Interviewer: What is the target, and how does the starting design sit on it?

The target is a TubC N-terminal docking domain-containing protein from Cyanobacteriota, possibly just one domain of it: MKIQLDRKLTTCPKTLLCTIRNIPFEVGKIRLLLYSDRGLLLGDISPECVKLSSAEIRCKLRERACAMLQDDEATDAPRSSRDCALELLQAAQEEVRFPTPLDWWFKKFEIFSEESQEVESTRTGLSAYYVLERSRLQKMLDDDRG

The starting design is a 68-residue minibinder: NIVISEKLAKRQEEFLQDTIDDALNIFGDEKLAKYLEEELEKFKKAPPKEKLDFFLRIVREPMNYLAQ

Structure prediction before any mutation:
């Protein structure tokens, strides 16, 4: 499993359900998405989940999947609640890859720079400063990984 | 040299404050949060013509800290 950082779009609901904790939470500017190793989107998660261990996340996903399999009230979604629960059980066999503080820092500045371009004239030198700084931060992130 | 508007300086302050909150609430890094709080107060007091360069330095410094 992988926790991926994404920019919240303006069309995103204000409140989402945490896939791991099964509780509602308010979405900030960074959206956290849980993917299986096969690339299946399992759902949204609350930021507090980055403090959990891989084992704790896996345990909570198994508990949720078991609860879903006991529920006779299947969702009206195109995919049955049973299929979703089986995918969570399969994903719960996988270790979790977490975002680093550097990944988070880069994402925050990336979002800020994109927002600034939306409200700033592209003919100002200001946008160029943000683009150059993003490139510098990206190089630092790449050097840290490798 | 670019002099930033008051509106942009306010957005930069909001970004820095939001980042301080993340350092505490998501990563539990009190040392980083304290550093950023001190730098934010200096940023608020900086002359308008110095604010952009100051802001970009504050953005860069945590990357160096976290890489250590």

Designer: Its first and third helices lie against a largely helical surface of the target. From helix 1, Phe15 packs against the target's Lys108, Phe109 and Phe112, and Asp22 meets Trp104 and Lys108. From helix 3, Phe55, Leu56, Val59 and Met63 cover a stretch that includes the target's Phe112, Tyr130, Phe109 and Trp105. All structures and binding outcomes here are computational predictions, not measurements.

Interviewer: What happens with D18S/F55T/N64Q/L66R?

Designer: This design is predicted to bind worse than the start, which remains the running best. Ser18 gains a hydrogen bond to the target's Lys108, and Gln64 keeps the contact with Met140. But Thr55 hardly reaches Phe112, and Arg66 only grazes Pro101, where leucine packed against Pro101 and Leu102. Lost hydrophobic packing is a plausible cause, though no single substitution can be blamed.

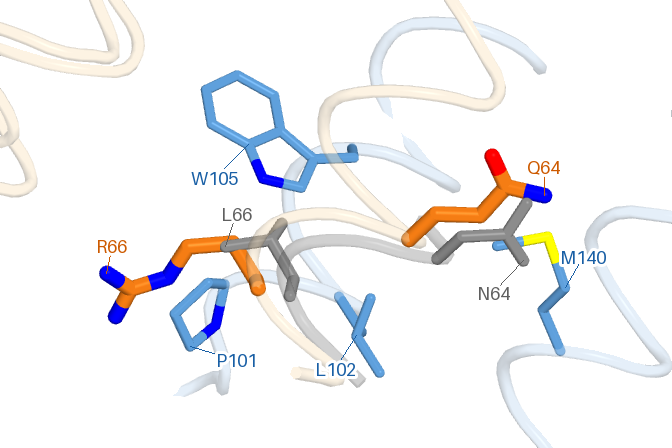
L66R and N64Q near the target's Pro101, Leu102, Trp105 and Met140, with old side chains gray, new ones orange and target residues blue. Only one of the repeated predictions is pictured each time, with dashes for its possible hydrogen bonds; the description keeps to bonds found in a majority of the models.

Interviewer: What about N25D, in helix 1?

Designer: Predicted binding is essentially unchanged. Both residues make a backbone hydrogen bond with the target's Lys51, and the added negative charge brings no salt bridge, so the substitution is not kept.

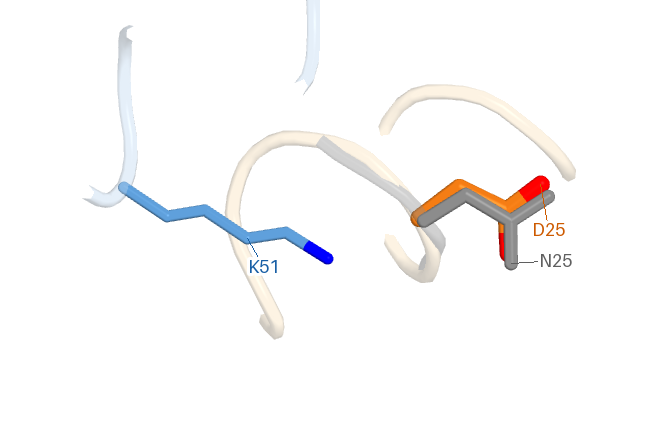
N25D beside the target's Lys51.

Interviewer: And I26F, next door?

Designer: It is predicted to be neutral. Isoleucine packs against the target's Trp104, whereas phenylalanine rests on Pro47 instead. One hydrophobic contact seems to substitute for the other, and Ile26 stays.

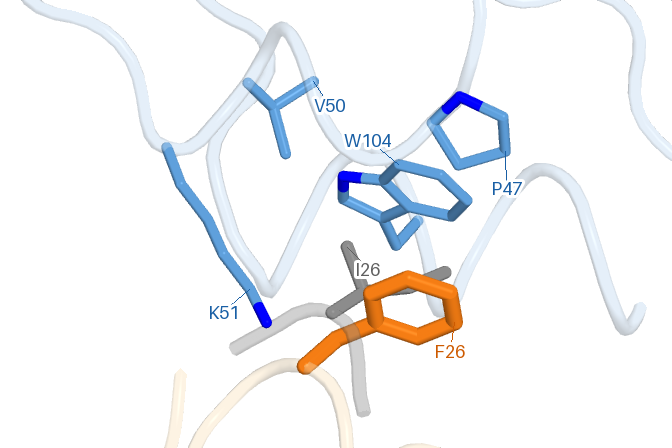
I26F with the target's Pro47, Val50, Lys51 and Trp104.

Interviewer: How does T19I fare?

Designer: It ranks about level with the running best and is set aside. Threonine, in helix 1, touches the target's Trp105 and Lys108, while isoleucine keeps only Trp105. The binder's Met63 gains Phe106, but Asp22 stops packing against Lys108. A greasier side chain brings no net advantage.

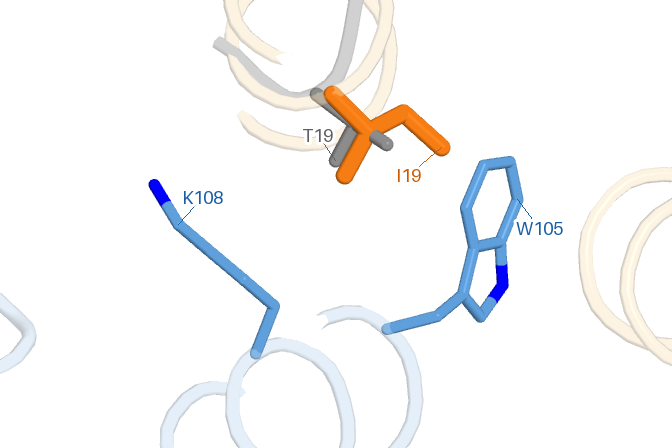
T19I next to the target's Trp105 and Lys108.

Interviewer: F15D replaces an aromatic ring with a charge. What follows?

Designer: Predicted binding stays about the same, so Phe15 remains. Aspartate keeps the target's Phe112 but loses Lys108 and Phe109, and forms a salt bridge with Lys29 while sitting near the like-charged Glu115. The binder's Val3 and Ser5 also gain backbone hydrogen bonds to the target's Arg123 and Glu120. These polar contacts may offset the lost packing.

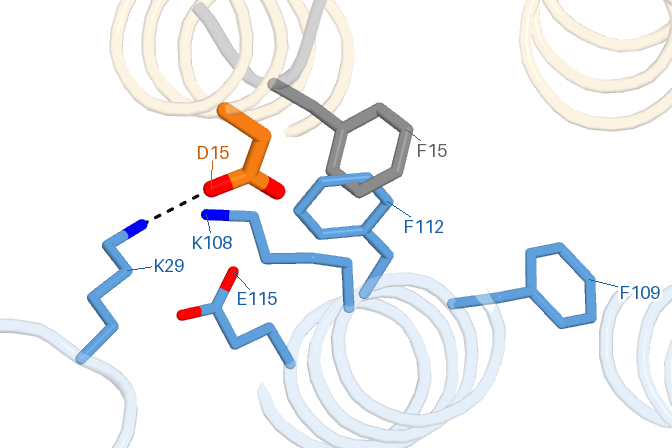
F15D among the target's Lys29, Lys108, Phe109, Phe112 and Glu115.

Interviewer: What does I58N do in helix 3?

Designer: It is predicted to be neutral and is not carried forward. Either side chain only brushes the target's Trp105, so there is probably little interface here to gain or lose.

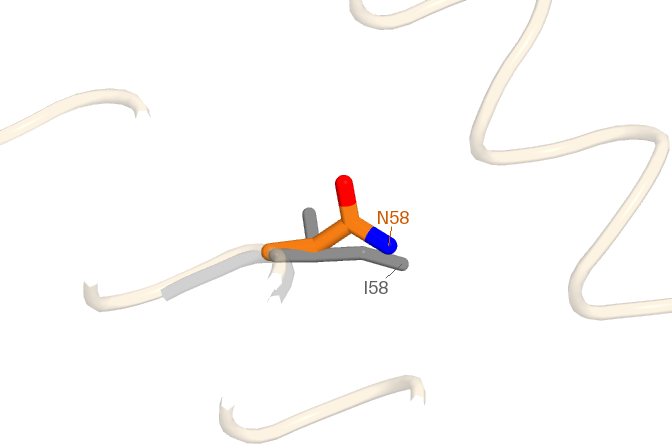
I58N, with no target residue near enough to be drawn.

Interviewer: And F55Y, which adds a hydroxyl?

Designer: Predicted binding is sharply reduced, and the substitution is dropped. Tyrosine still packs against the target's Phe112, as phenylalanine does. However, the binder's Leu56 loses Tyr130, and Arg60 loses its salt bridge with Glu133. My inference is that the hydroxyl fits poorly in this aromatic patch and disturbs how helix 3 sits.

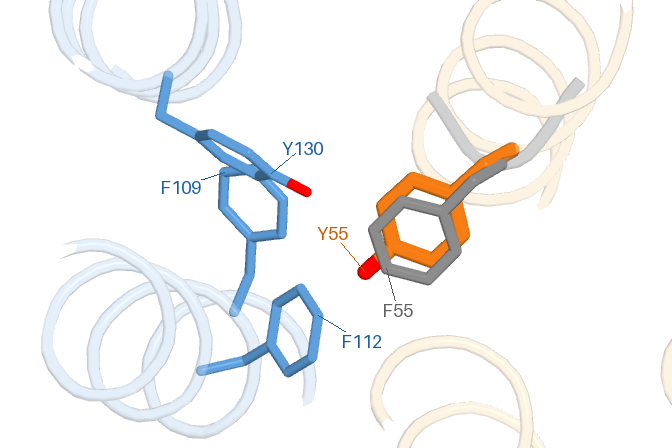
F55Y with the target's Phe109, Phe112 and Tyr130.

Interviewer: What about L66I, near the end of that helix?

Designer: The design ranks about the same, so leucine stays. Isoleucine holds on to the target's Pro101 but gives up Leu102. A hydrophobic residue of the same size appears to be enough.

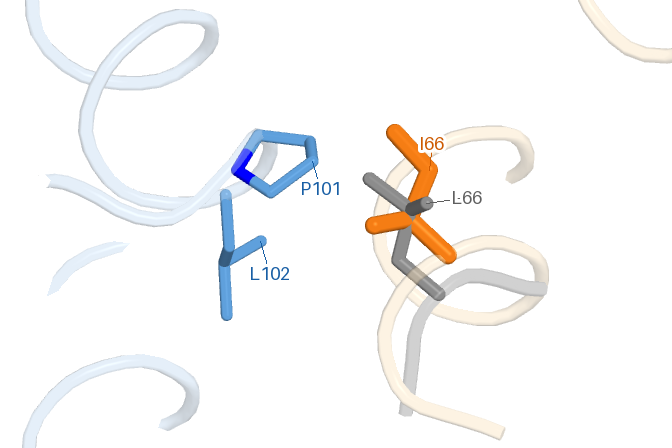
L66I beside the target's Pro101 and Leu102.

Interviewer: How does V59N compare?

Designer: It is inferior by the score and is not kept. Valine packs against the target's Phe109 and has a backbone hydrogen bond with Trp105. Asparagine also touches Phe109 and hydrogen-bonds to Trp105, so the contacts don't readily explain the drop. Placing a polar amide among aromatic rings may carry a cost.

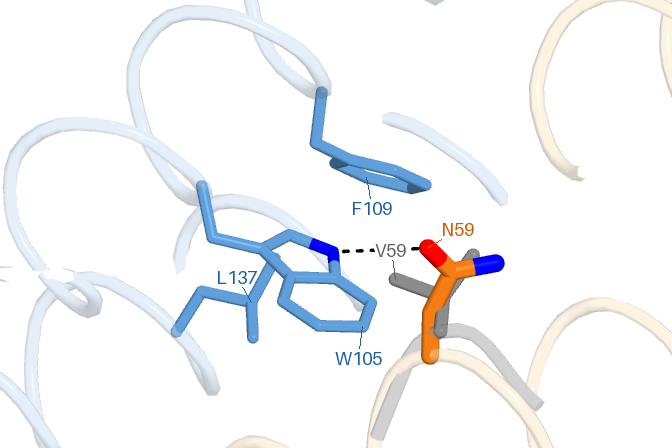
V59N with the target's Trp105, Phe109 and Leu137.

Interviewer: What does I26L give?

Designer: Predicted binding is about unchanged. Leucine packs against the target's Trp104 just as isoleucine does, and elsewhere the binder's Leu56 picks up Phe109. Position 26 seems to accept several hydrophobic shapes. The starting design is still the running best.

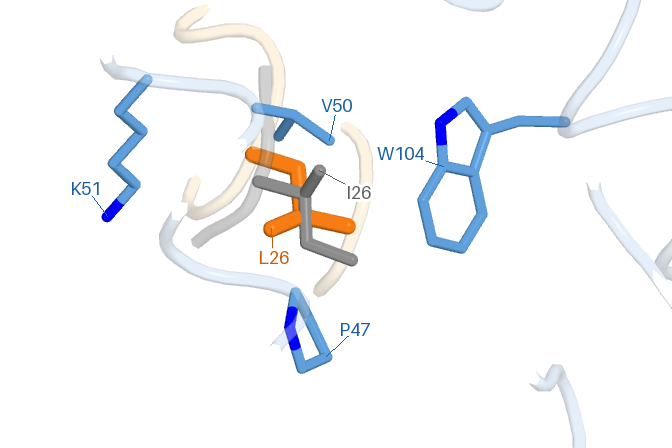
I26L near the target's Pro47, Val50, Lys51 and Trp104.

Interviewer: And D22V, in helix 1?

Designer: That is predicted to be deleterious, so Asp22 stays. Aspartate packs against the target's Trp104 and Lys108, with a hydrogen bond to the former and a salt bridge to the latter. Valine can make neither polar interaction and retains only the packing against Lys108. The binder's Asn25 also loses its bond to Lys51. This spot appears to need an acceptor, ideally a negatively charged one.

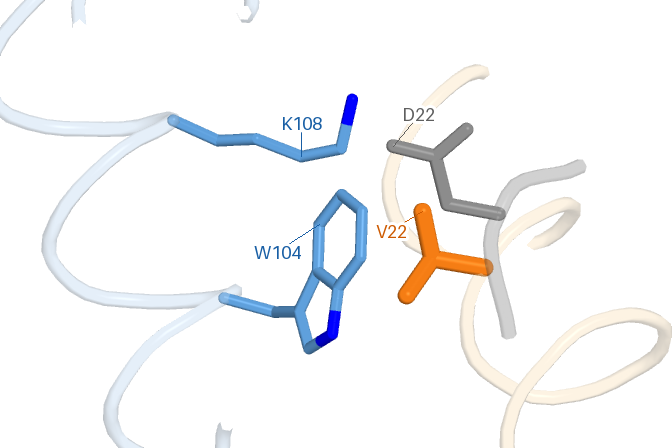
D22V facing the target's Trp104 and Lys108.

Interviewer: What happens with F55L?

Designer: The design ranks far lower, and Phe55 is retained. Leucine still touches the target's Phe112, but the binder's Leu56 loses Tyr130, as it does with F55Y. Since both a smaller aliphatic side chain and a hydroxylated ring do badly, I infer that this site depends on the particular shape and nonpolar character of phenylalanine.

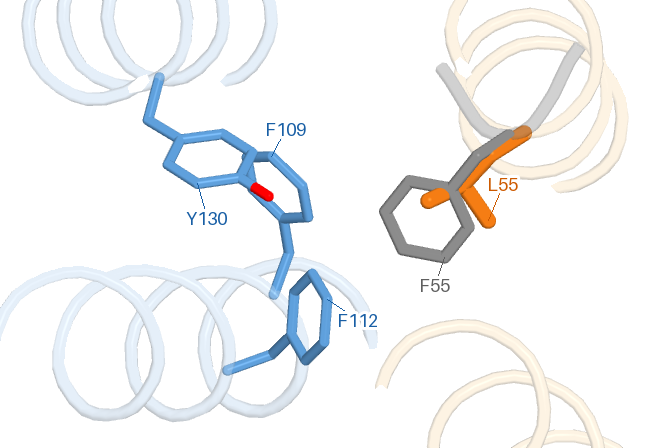
F55L with the target's Phe109, Phe112 and Tyr130.

Interviewer: What about L8M, early in helix 1?

Designer: It is predicted to be beneficial, and this design becomes the running best. Leucine packs only against the target's Leu126, while methionine also reaches Glu120 and Thr124. The binder's Phe55 gains Phe109 as well. The longer, flexible side chain probably fills the space along this target loop more completely.

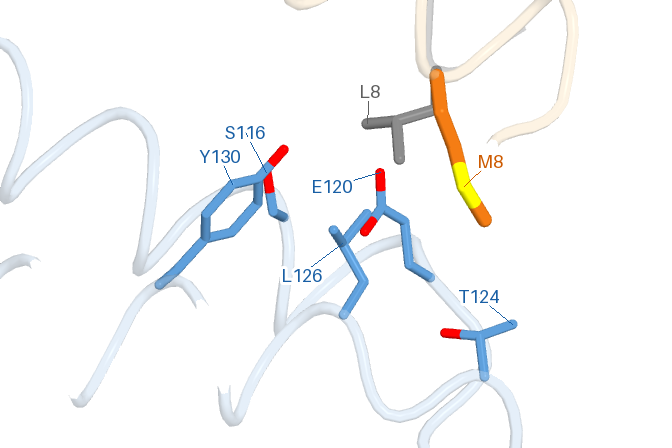
L8M among the target's Ser116, Glu120, Thr124, Leu126 and Tyr130.

Interviewer: With Met8 in place, what does T19G do?

Designer: Predicted binding is improved, and Gly19 joins Met8 in the running best. Threonine packs against the target's Trp105, whereas glycine makes only glancing contact with Trp105 and Lys108. Meanwhile the binder's Phe15 gains Trp105. Glycine usually destabilizes a helix, but removing the side chain may let the tryptophan settle closer. That would fit with T19I, where added bulk brings no gain.

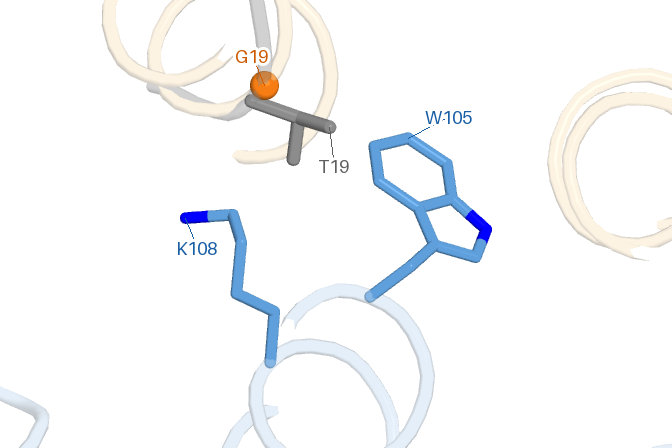
T19G next to the target's Trp105 and Lys108.

Interviewer: How does E6P/F15M/I26L/P62A fare?

Designer: It is superior by the score, and the whole set is carried into the running best. Position 6 has no lasting target contact before or after. Met15 keeps phenylalanine's contacts with the target's Trp105, Lys108, Phe109 and Phe112. Leu26 adds Pro47 to Trp104, and Ala62 rests on Trp105 as proline does. Elsewhere, the binder's Met8 and Leu52 gain Tyr130, and Gln12 packs against Phe112.

Alanine suits a helix better than proline, and methionine can adapt to its neighbours, so the fit may be closer overall. No single substitution can take the credit, and I26L alone is neutral in the starting design.

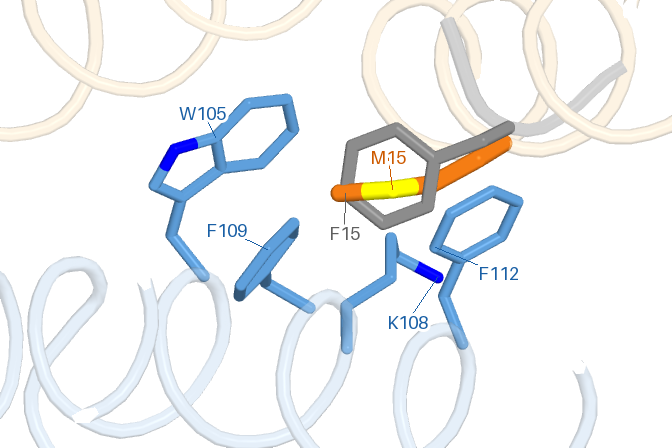
F15M with the target's Trp105, Lys108, Phe109 and Phe112.

Interviewer: What does V59N do in this background?

Designer: Here it is predicted to be neutral, and Val59 stays. Asparagine keeps the target's Phe109 and a hydrogen bond to Trp105, but lacks valine's packing against that tryptophan. The binder's Met15 also loses Trp105, and Met63 loses Leu141. The contacts don't show why it is tolerated now. Any cost of the amide seems to depend on its surroundings, and it helps in neither background.

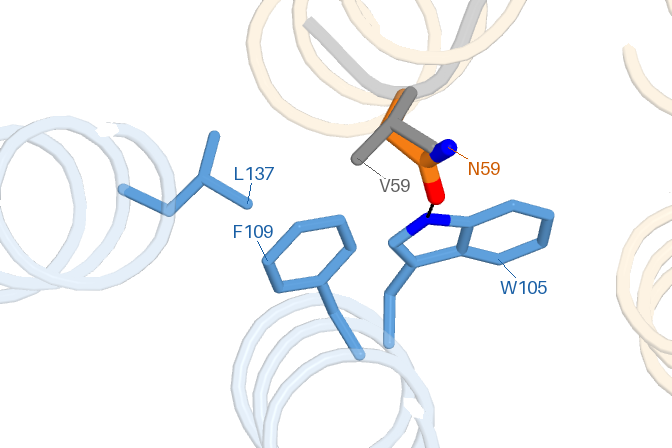
V59N beside the target's Trp105, Phe109 and Leu137.

Interviewer: And L66F?

Designer: This design is predicted to bind worse, so Leu66 remains. Both side chains pack against the target's Pro101, Leu102 and Trp105, but with phenylalanine the binder's Leu36, in helix 2, loses Trp105. The larger ring may crowd that corner, which would fit with the leucine-sized isoleucine being tolerated.

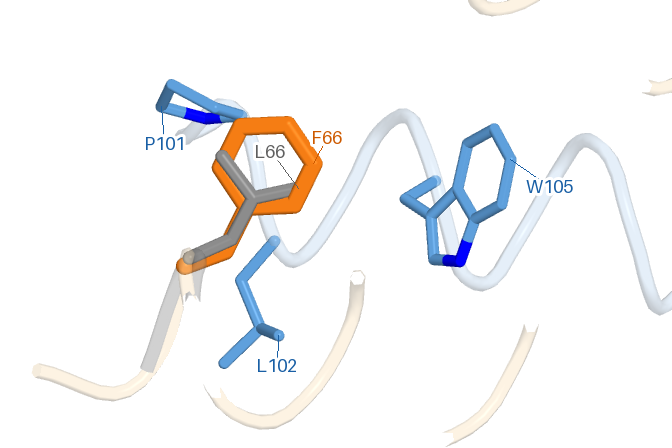
L66F against the target's Pro101, Leu102 and Trp105.

Interviewer: What about L56N, in helix 3?

Designer: It ranks lower and is not kept. Leucine packs against the target's Phe109, Tyr130 and Glu133, while asparagine retains only Glu133. The binder's Asp53 gains a hydrogen bond to Tyr129 and Ala67 reaches Asp144, but Met8 loses Tyr130, Met63 loses Leu141 and Asn64 loses Met140. A polar side chain probably cannot replace leucine's packing against these rings.

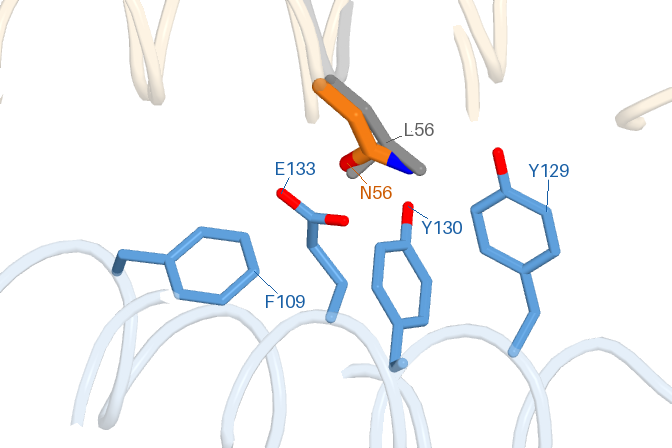
L56N with the target's Phe109, Tyr129, Tyr130 and Glu133.

Interviewer: Which design is best overall?

Designer: The one carrying E6P/L8M/F15M/T19G/I26L/P62A. It ranks far higher than the start, and its interface is predicted with confidence.

Its sequence is: NIVISPKMAKRQEEMLQDGIDDALNLFGDEKLAKYLEEELEKFKKAPPKEKLDFFLRIVREAMNYLAQ

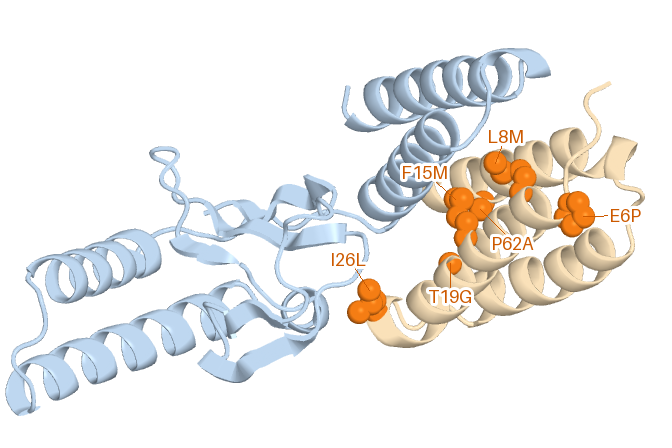
The final complex, with the target pale blue, the binder pale orange and side chains that differ from the start as orange spheres.

Interviewer: So what does this target want from a binder?

Designer: The predictions favor close hydrophobic packing over the target's Trp105, Phe109, Phe112 and Tyr130. On the binder's helix 3, that means phenylalanine at 55, leucine at 56, valine at 59 and a leucine-sized residue at 66. Met63 also packs broadly, and Arg60 pairs with the target's Glu133, though neither is varied here.

On helix 1, they favor methionine at 8 to reach the target's Glu120 and Leu126, glycine at 19 beside Trp105, and aspartate at 22 for Trp104 and Lys108. The binder's positions 15, 25, 26 and 58 look more forgiving, with methionine at 15 and leucine at 26 in the best design.

Above all, the predictions argue against tyrosine or leucine at the binder's position 55. They also disfavor asparagine at 56, a nonpolar residue such as valine at 22 and a bulky ring at 66, while asparagine at 59 is neutral at best.